# Notebook: a minibinder against a HicB family antitoxin from Porphyromonas

Target, a type II toxin-antitoxin system antitoxin of the HicB family (possibly one domain of it): MNTITAHIEGTKSKGFAIYANAFDSVIATDGKTVAEAQANFREAIETTALSYEETGDNDIAQALREAEVEYIYDVSALFSLFKDINASQFIKRTSISNETLRQWRAGQKVPKHRLQEVESAIHQLAEELRAVRLR

Starting binder, a 63-residue minibinder: MKKPKIKIESKREIGDFVIFYININGKYRQFVMKRSAFERAKSDDELLADLAELLFRVLREER

Co-folded model of the target and the binder:
């Protein structure tokens, strides 16, 4: 079993871009929603596999078709995907300032340990949401 | 030394996708992209710049 690591970014057009490197191929797609981009990315993988088959690289083609895709979100994609989350209120769950968040949403590189802090805060919010019961 | 030379050797279209066969300092890679992603390019130089940027991002993430 192998894994293709695919990166999801927000685009300037308020859509999403997905890109990955697999074997000798760089695969890139986009979509207006994450789901559309992911579907296009799956089609791109199949297209890549067909290309390898035509050159006789059938083992590579099969590996691409069997691969699991692990999606890694850039911070720019996070708040574009979950527009119901107020970014400036959400970031209060962390030690990160709103100015720093603004810079990251504009494309500044995010330090790895800060990514983990944001991810943890997202998971905590998800647990809170899952616990909600309405009557 | 100078930046890698990037040359589009050929391209092929399959459905909504384009496959670019790119030579980078004598090493071939294929770039599989949805056709709409490159339709805005106005010249070969602009397309090469876009592909180089994507390649840098991919290689950086592999580190």
């Amino acid at each position: 079993m192998n894994t293709i690591t695919a990166h999801i970014e927000g685009t300037k057009s308020k859509g999403f871009a997905i890109y990955a490197n697999a074997f000798d191929s760089v695969i890139a797609t986009d979509g207006k929603t994450v789901a559309e981009a992911q579907a296009n990315f799956r089609e791109a993988i199949e297209t890549t596999a067909l290309s390898y088959e035509e050159t006789g690289d059938n083992d590579i083609a099969q590996a691409l078709r069997e691969a699991e895709v692990e999606y890694i979100y850039d911070v720019s994609a996070l708040f574009s995907l979950f527009k119901d989350i107020n970014a400036s209120q959400f970031i209060k769950r962390t030690s990160i300032s709103n100015e720093t968040l603004r810079q990251w949403r504009a494309g500044q590189k995010v330090p790895k340990h800060r990514l983990q802090e944001v991810e943890s805060a997202i998971h905590q919010l998800a647990e809170e949401l899952r616990a909600v019961r309405l009557r | 030394m100078k930046k890698p030379k990037i040359k589009i050797e050929s391209k092929r279209e399959i459905g909504d996708f384009v496959i670019f066969y790119i030579n980078i300092n004598g090493k071939y890679r294929q770039f599989v992209m949805k056709r709409s992603a490159f339709e805005r390019a106005k010249s070969d130089d602009e397309l090469l710049a876009d592909l180089a940027e994507l390649l840098f991002r991919v290689l950086r993430e592999e580190r």

Every structure and every binding outcome below came from a computational model; none was measured in the laboratory.

## The site

HicB antitoxins neutralize their partner HicA toxins. The modelled site combined a target strand, from Ser25 to Asp30, with one face of a target helix running from Asn40 to Glu54. Target residues His7, Glu9, Tyr19 and Asn21 extended it.

The binder laid its third strand along the target strand, where the backbone of binder Val32 hydrogen-bonded to target Val26 and Ala28. Binder Ile14, Phe17 and Val32 packed against the target helix, and binder Arg12 formed a salt bridge with target Glu54. From the binder's helix, Leu54 and Val58 packed on target Tyr19, while Arg57 paired with target Glu9. This starting design was the first baseline.

## Arg12Tyr/Val32Met

The first candidate changed two strand residues. Arg12 had held the salt bridge to target Glu54; Val32 had packed on target Ile27, Thr47 and Thr48 besides its backbone pairing. The candidate was predicted to bind far worse than the baseline, which stayed in place. The model settled on no reliable arrangement, so the new contacts could not be read. Losing the positive charge opposite Glu54 may have contributed, but the two mutations were not separated.

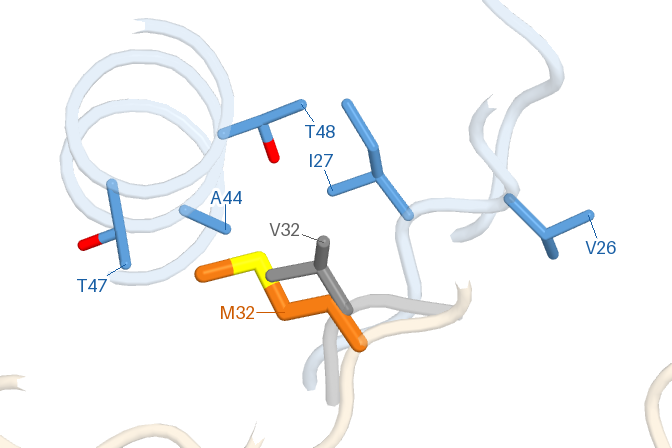
Close-up of the binder mutation Val32Met, with the old side chain gray, the new one orange, and target residues Val26, Ile27, Ala44, Thr47 and Thr48 blue. Throughout, dashed lines are the polar contacts of just the one model drawn; the text follows the consensus of the predictions, so the two can differ.

## Gln30Pro/Ser43Thr/Glu61Leu

Binder Gln30 had hydrogen-bonded to target Ser25 and Ser51, with backbone bonds to Asp24 and Val26. Glu61 had packed on target His7, and Ser43 had no steady contact. The three mutations together were expected to leave affinity about unchanged, and the baseline was kept. Pro30 retained the backbone bond to Val26 and packed on Asp24 and Ser25, while Leu61 touched both His7 and Tyr19. The added nonpolar contact may have offset the lost polar ones.

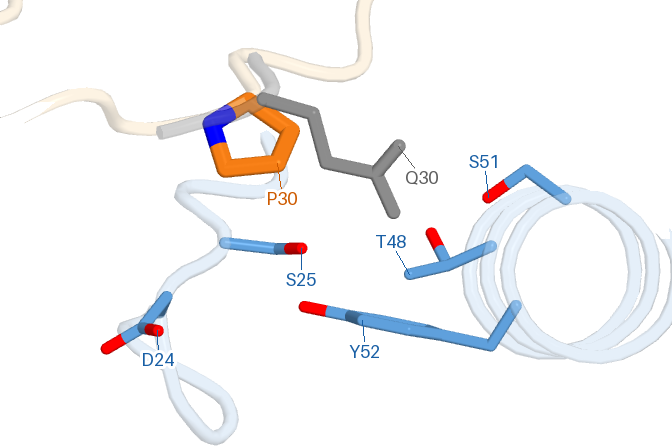
Close-up of the binder mutation Gln30Pro beside target residues Asp24, Ser25, Thr48, Ser51 and Tyr52.

## Arg12Ile/Val32Tyr/Arg60Ala

This candidate again altered the residue facing target Glu54 and the central strand residue at 32. It also removed Arg60, whose positive charge lay near that of target Lys109. By the score it was far inferior to the baseline, which did not change. No dependable interface was modelled. Tyr is much bulkier than Val, so crowding against the target helix is a possible reason, though Arg12 was lost at the same time.

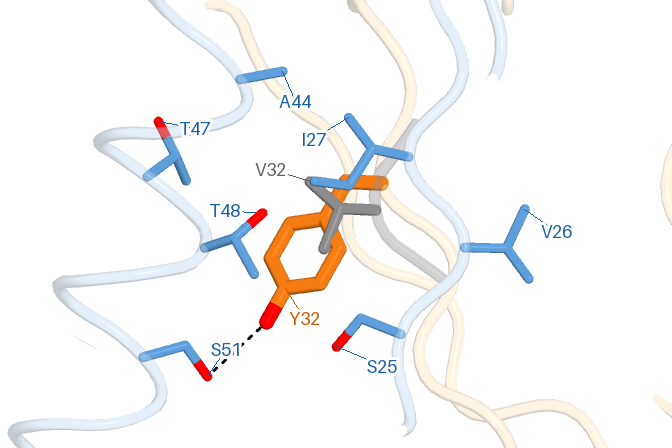
Close-up of the binder mutation Val32Tyr, with target residues Ser25, Val26, Ile27, Ala44, Thr47, Thr48 and Ser51.

## Gln30Ile/Glu61Phe

Both positions had been varied before: Gln30 made side-chain hydrogen bonds to target Ser25 and Ser51, and Glu61 packed on His7. The pair was expected to reduce affinity, so the baseline carried on. Ile30 kept both backbone bonds and packed on Ser25 and Tyr52, and Phe61 reached His7 and Tyr19. Ile cannot replace the side-chain hydrogen bonds of Gln, which may have cost something, but the contacts do not show which mutation mattered more.

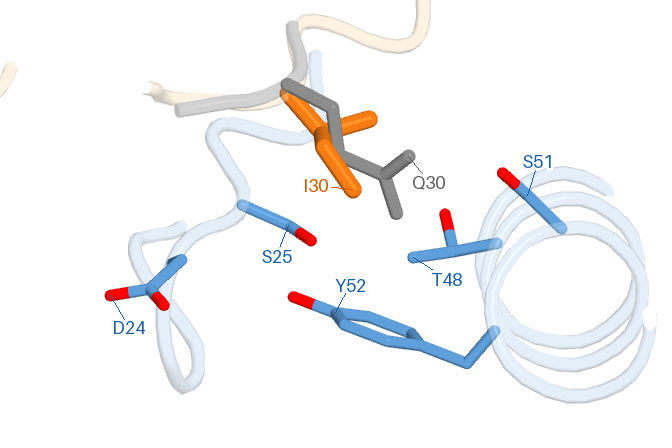
Close-up of the binder mutation Gln30Ile and target residues Asp24, Ser25, Thr48, Ser51 and Tyr52.

## Val32Ile/Met33Tyr/Glu61Lys

Val32 paired with the target strand and packed on the helix, neighboring Met33 only grazed target Ala28, and Glu61 packed on His7. The candidate was neither superior nor inferior by the score, and the baseline remained. Ile32 preserved the backbone pairing and packed on Thr48. Tyr33 gained packing on Ala28 and Thr29 and a hydrogen bond to Asp30; Lys61 formed a salt bridge with target Asp74. Binder Arg57 lost its packing on Tyr19, which may have balanced these gains.

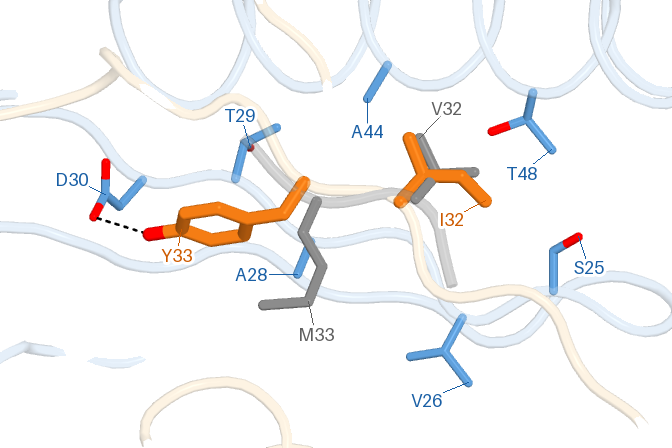
Close-up of the binder mutations Val32Ile and Met33Tyr near target residues Ser25, Val26, Ala28, Thr29, Asp30, Ala44 and Thr48.

## Phe17Gly/Val32Arg

Phe17 had packed on target Glu43, Ala44 and Thr47, next to the patch covered by Val32. Changing both was predicted to give far worse binding than the baseline, which was retained. The model offered no trustworthy pose. Gly has no side chain to fill the space left by Phe, and Arg puts a charge where a small nonpolar group had been; either could have been responsible.

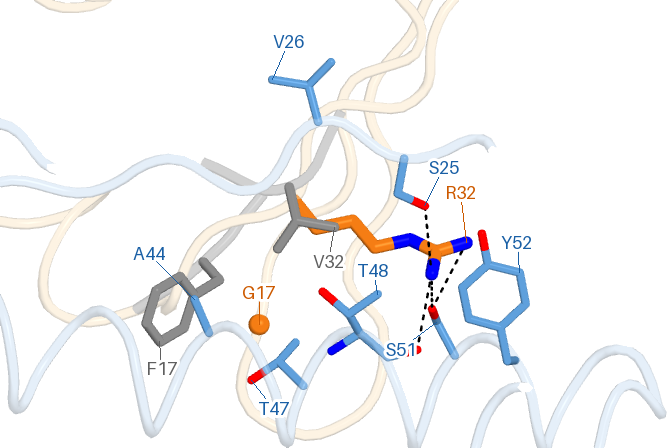
Close-up of the binder mutations Val32Arg and Phe17Gly, with target residues Ser25, Val26, Ala44, Thr47, Thr48, Ser51 and Tyr52.

## Arg12Tyr/Phe17Ser/Ser36His

Here Arg12 and its salt bridge to Glu54 were replaced along with Phe17, which packed on the target helix, and Ser36, a loop residue without steady contact. The candidate was predicted to bind worse, and the baseline held. Tyr12 found no steady partner, Ser17 packed on and hydrogen-bonded to Thr47, and His36 only brushed Asp30. The lost charge pairing with Glu54 is a likely contributor, although the smaller residue at 17 changed the same side of the interface.

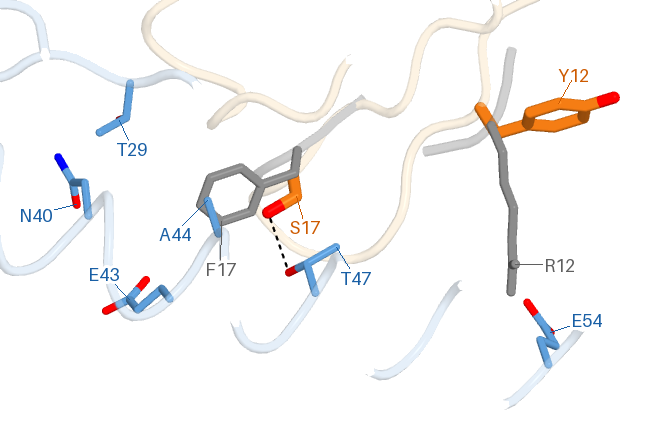
Close-up of the binder mutations Phe17Ser and Arg12Tyr around target residues Thr29, Asn40, Glu43, Ala44, Thr47 and Glu54.

## Arg12Glu/Lys34Ala/Leu54Ala

Three contacting residues changed: Arg12, paired with Glu54; Lys34, packed on target Asn40; and Leu54, packed on Tyr19, Val26 and Ala28. A large loss of affinity was expected, and the baseline was unaltered. No confident binding arrangement emerged. Glu12 would have put a negative charge near Glu54, a plausible source of repulsion, but the two Ala mutations also removed side-chain bulk.

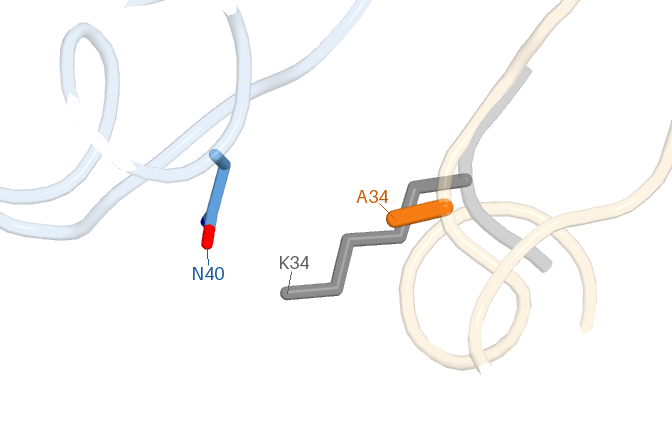
Close-up of the binder mutation Lys34Ala and target residue Asn40.

## Val32Thr/Ala37Met/Asp50Phe

Val32 held its backbone pairing and helix packing, while Ala37 and Asp50 had no steady target contact. This candidate was expected to enhance affinity and became the new baseline. Thr32 kept the backbone bonds, packed on Ala44 and Thr47, and added a hydrogen bond to Thr48. Met37 packed on Ala28, Thr29 and Asp30, and unchanged Ser36 now bonded to Asp30. Phe50 still touched nothing steadily. The larger nonpolar side chain at 37 may have helped by covering more of the strand.

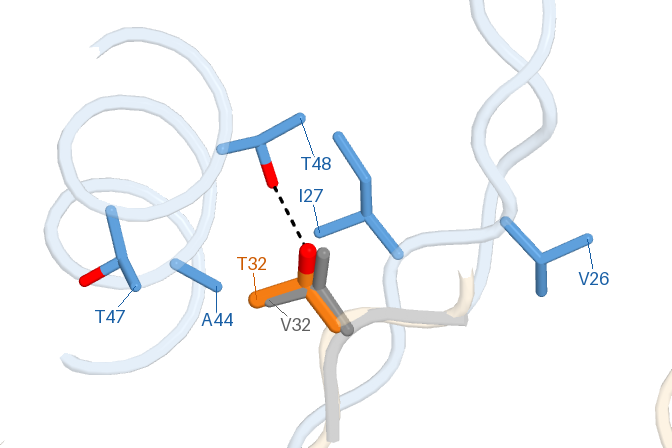
Close-up of the binder mutation Val32Thr, with target residues Val26, Ile27, Ala44, Thr47 and Thr48.

## Arg29Asn/Thr32Val

Against the new baseline, Thr32 was returned to Val, and Arg29, hydrogen-bonded to target Asn21, became Asn. Predicted affinity was about the same, so the baseline, with Thr32, stayed. Val32 kept the backbone bonds and packed on Thr47 and Thr48, while Asn29 merely approached Asp24. Val and Thr are similar in size, which may be why either was tolerated; the hydrogen bond to Thr48 did not appear decisive.

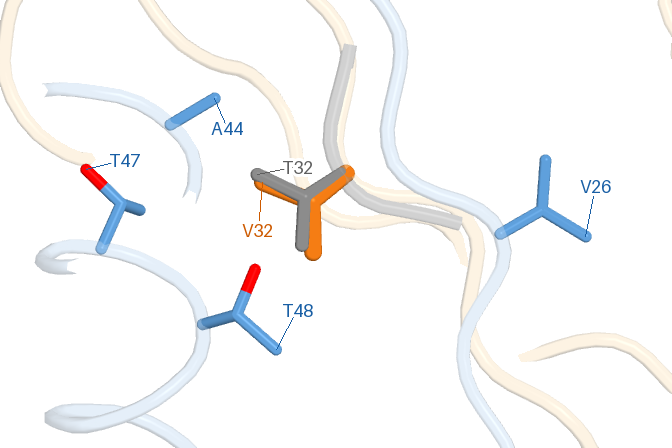
Close-up of the binder mutation Thr32Val beside target residues Val26, Ala44, Thr47 and Thr48.

## Ile14Tyr/Gln30Leu/Arg63Met

Ile14 packed on target Thr47, Gln30 packed on Ser25 and Tyr52 and bonded to Ser51, and Arg63 hardly met Lys109. The candidate was roughly level with the baseline by the score, and was not carried forward. Tyr14 reached Thr47, Ser51 and Glu54, with a hydrogen bond to Glu54. Leu30 kept the backbone bond to Val26 and packing on Tyr52 but lost the bond to Ser51. New contacts at 14 may have compensated for losses at 30.

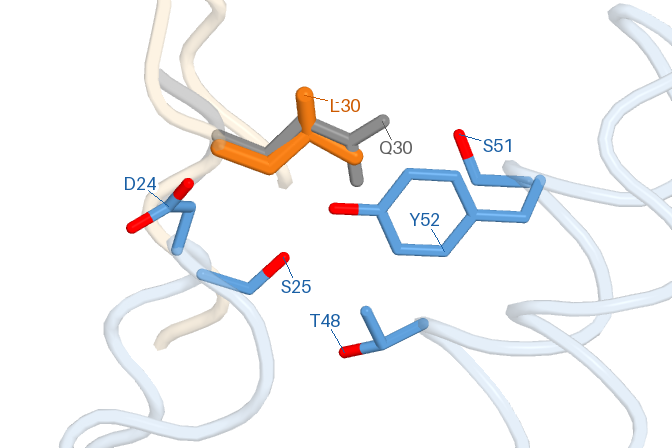
Close-up of the binder mutation Gln30Leu with target residues Asp24, Ser25, Thr48, Ser51 and Tyr52.

## Phe17Asn/Phe31Met

Phe17 packed on Glu43, Ala44 and Thr47 of the target helix; Phe31 packed on Val26 of the target strand. With both replaced, the candidate was superior by the score and became the baseline. Asn17 still packed on Ala44 and Thr47 and added a hydrogen bond to Thr47. Met31 stayed on Val26, and Met33 now packed on Ala28. A polar side chain at 17 may suit Thr47, but the gain cannot be assigned to that mutation alone.

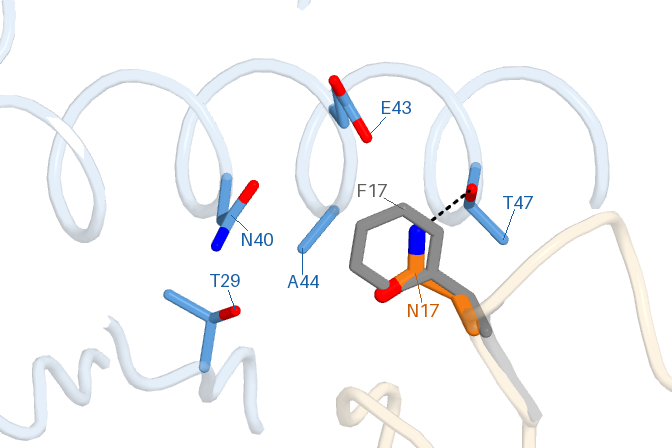
Close-up of the binder mutation Phe17Asn and target residues Thr29, Asn40, Glu43, Ala44 and Thr47.

## Arg29Gln/Lys34Leu

Arg29 hydrogen-bonded to Asn21, and Lys34 packed on Thr29 and Asn40 while its backbone bonded to Ala28. The candidate was predicted to bind worse than the baseline, which was kept. Gln29 made only marginal contacts. Leu34 reproduced the listed contacts of Lys34, but Ser36 lost its bond to Asp30. Two positive charges disappeared near an acidic part of the target, a possible reason that the contact list itself does not prove.

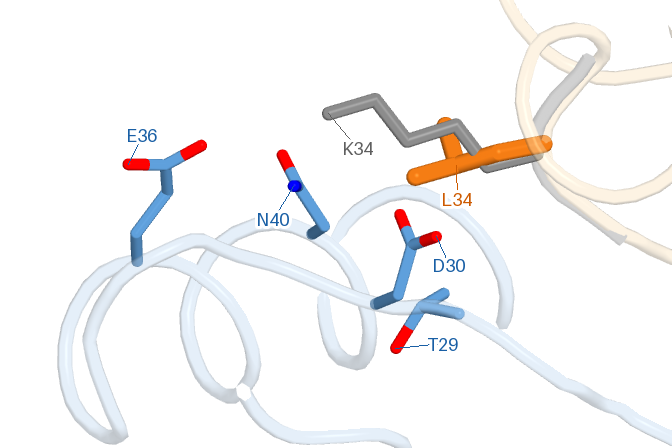
Close-up of the binder mutation Lys34Leu near target residues Thr29, Asp30, Glu36 and Asn40.

## Ile19Leu/Lys34Arg/Ser36Leu

Ile19 packed on Thr47, Lys34 lay over Thr29 and Asn40, and Ser36 hydrogen-bonded to Asp30. Together, the mutations were expected to reduce affinity; the baseline did not move. Leu19 shifted its packing to Ser51, and Leu36 lost contact with Asp30. Arg34 gained a salt bridge with Asp30 but lost its backbone bond to Ala28. Leu cannot make the side-chain hydrogen bond that Ser36 had made, one possible cost among several.

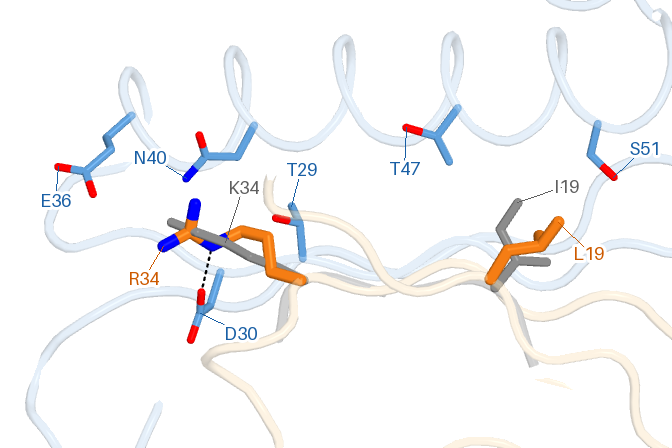
Close-up of the binder mutations Lys34Arg and Ile19Leu, with target residues Thr29, Asp30, Glu36, Asn40, Thr47 and Ser51.

## Ile14Lys/Tyr21Phe/Arg57Gln

Ile14 packed on Thr47 and Leu50, Tyr21 hydrogen-bonded to Ser51, and Arg57 joined Glu9 by a salt bridge while packing on Tyr19. This candidate was inferior by the score, leaving the baseline in force. Lys14 gained a salt bridge with Glu54, yet Phe21 barely met Ser51. Gln57 hydrogen-bonded to Glu9 and Tyr19, but being neutral it could not preserve the charge pairing with Glu9, a likely part of the loss.

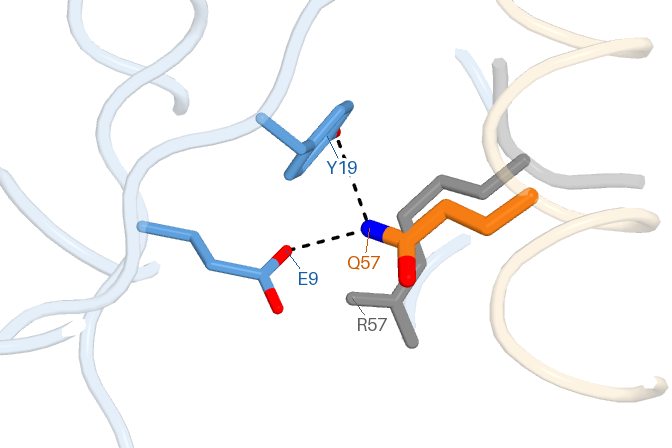
Close-up of the binder mutation Arg57Gln beside target residues Glu9 and Tyr19.

## Thr32Leu/Met37Asn/Leu54Met

Thr32 paired with the strand and touched the helix, Met37 packed on Ala28, Thr29 and Asp30, and Leu54 packed on Tyr19 and Val26. Replacing all three was predicted to bind far worse, and the baseline stood. No reliable pose was found. Leu32 lacks the polar group of Thr, and Asn37 is smaller and more polar than Met, but the result does not separate these changes from Leu54Met.

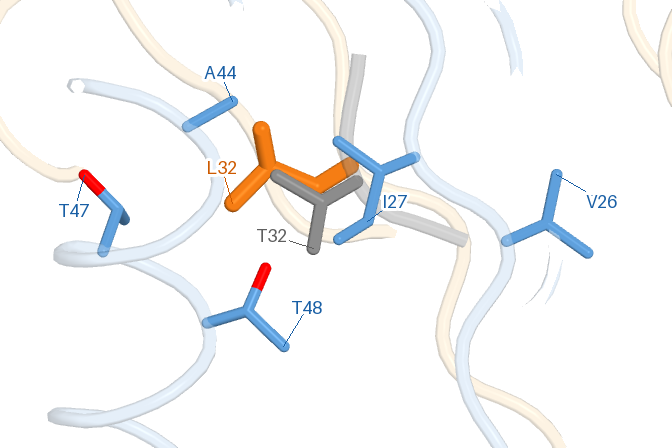
Close-up of the binder mutation Thr32Leu and target residues Val26, Ile27, Ala44, Thr47 and Thr48.

## Ile24Leu/Met33Ile/Glu61Leu

Ile24 had no steady target contact, Met33 packed on Ala28, and Glu61 packed on His7. The candidate was expected to enhance affinity and took over as the baseline. Leu61 still packed on His7, whereas Ile33 only skimmed Ala28. Elsewhere, Lys34 formed a salt bridge with Asp30 and Leu54 packed on Ala28. Removing a negative charge at 61, near target Glu9, may have helped, but the contacts do not isolate the cause.

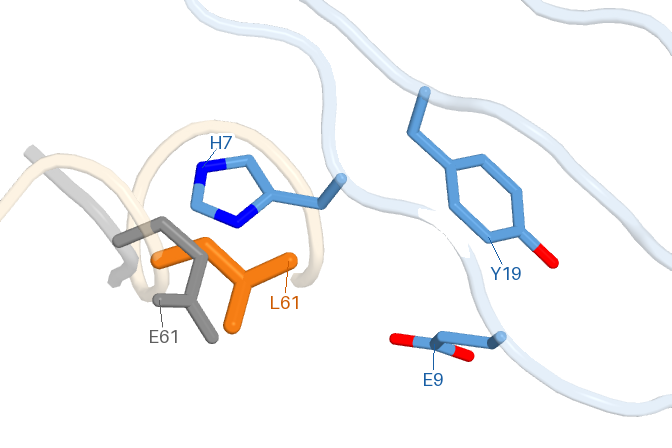
Close-up of the binder mutation Glu61Leu with target residues His7, Glu9 and Tyr19.

## Tyr21Phe/Gln30Pro/Arg63Gln

Tyr21 and Gln30 both hydrogen-bonded to Ser51, Gln30 also packed on Ser25 and Tyr52, and Arg63 had no steady contact. No clear change in affinity was predicted, and the baseline was retained. Phe21 scarcely touched Ser51, and Pro30 lost both Ser51 and Tyr52 but kept its backbone bond to Val26. The backbone of Gln63 bonded to Lys109, and Arg29 bonded to Asn21. These gains may have offset the lost polar contacts.

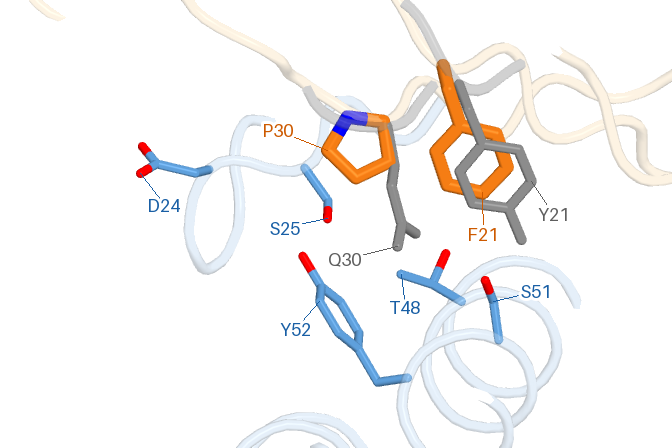
Close-up of the binder mutations Gln30Pro and Tyr21Phe near target residues Asp24, Ser25, Thr48, Ser51 and Tyr52.

## The final design

The last baseline was the overall best, with a large predicted improvement over the start. It carried Phe17Asn, Ile24Leu, Phe31Met, Val32Thr, Met33Ile, Ala37Met, Asp50Phe and Glu61Leu.

Final binder: MKKPKIKIESKREIGDNVIFYINLNGKYRQMTIKRSMFERAKSDDELLAFLAELLFRVLRLER

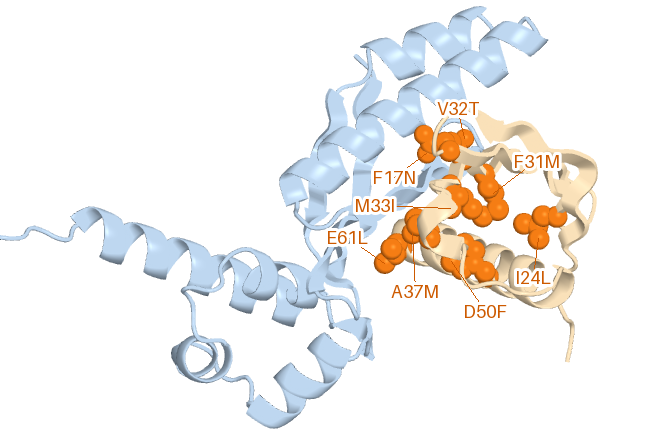
The whole final complex, with the target pale blue, the binder pale orange, and the side chains that differ from the start shown as orange spheres.

## What this target wants from a binder

The predictions favored a binder strand paired with target Val26 and Ala28. At its center, position 32 accepted Val, Ile or Thr, compact side chains that branch next to the backbone. Met, Tyr, Arg and Leu there appeared only in candidates with large predicted losses, always alongside other mutations.

Toward the target helix, Asn17 accompanied a gain, while Ser and Gly at 17 appeared in losing combinations. Arg12 suited acidic Glu54; Tyr, Ile and Glu never appeared there in a successful candidate. Positive charge was also favored at 57, facing Glu9, and Lys was the safest choice tried at 34, near Asp30 and Asn40.

Against the target strand and Tyr19, the predictions favored nonpolar Met37 and Leu54. At 61, Leu contacted His7 in both an unchanged and an improved candidate, so its benefit probably depends on context. Position 30 was more forgiving: Pro and Leu were tolerated in combination, though Ile appeared in a loss.

The main things to avoid are losing the charge partners of Glu54 and Glu9, and placing long or bulky side chains at 32. Because mutations were mostly tested together, these remain preferences of the model rather than proven rules.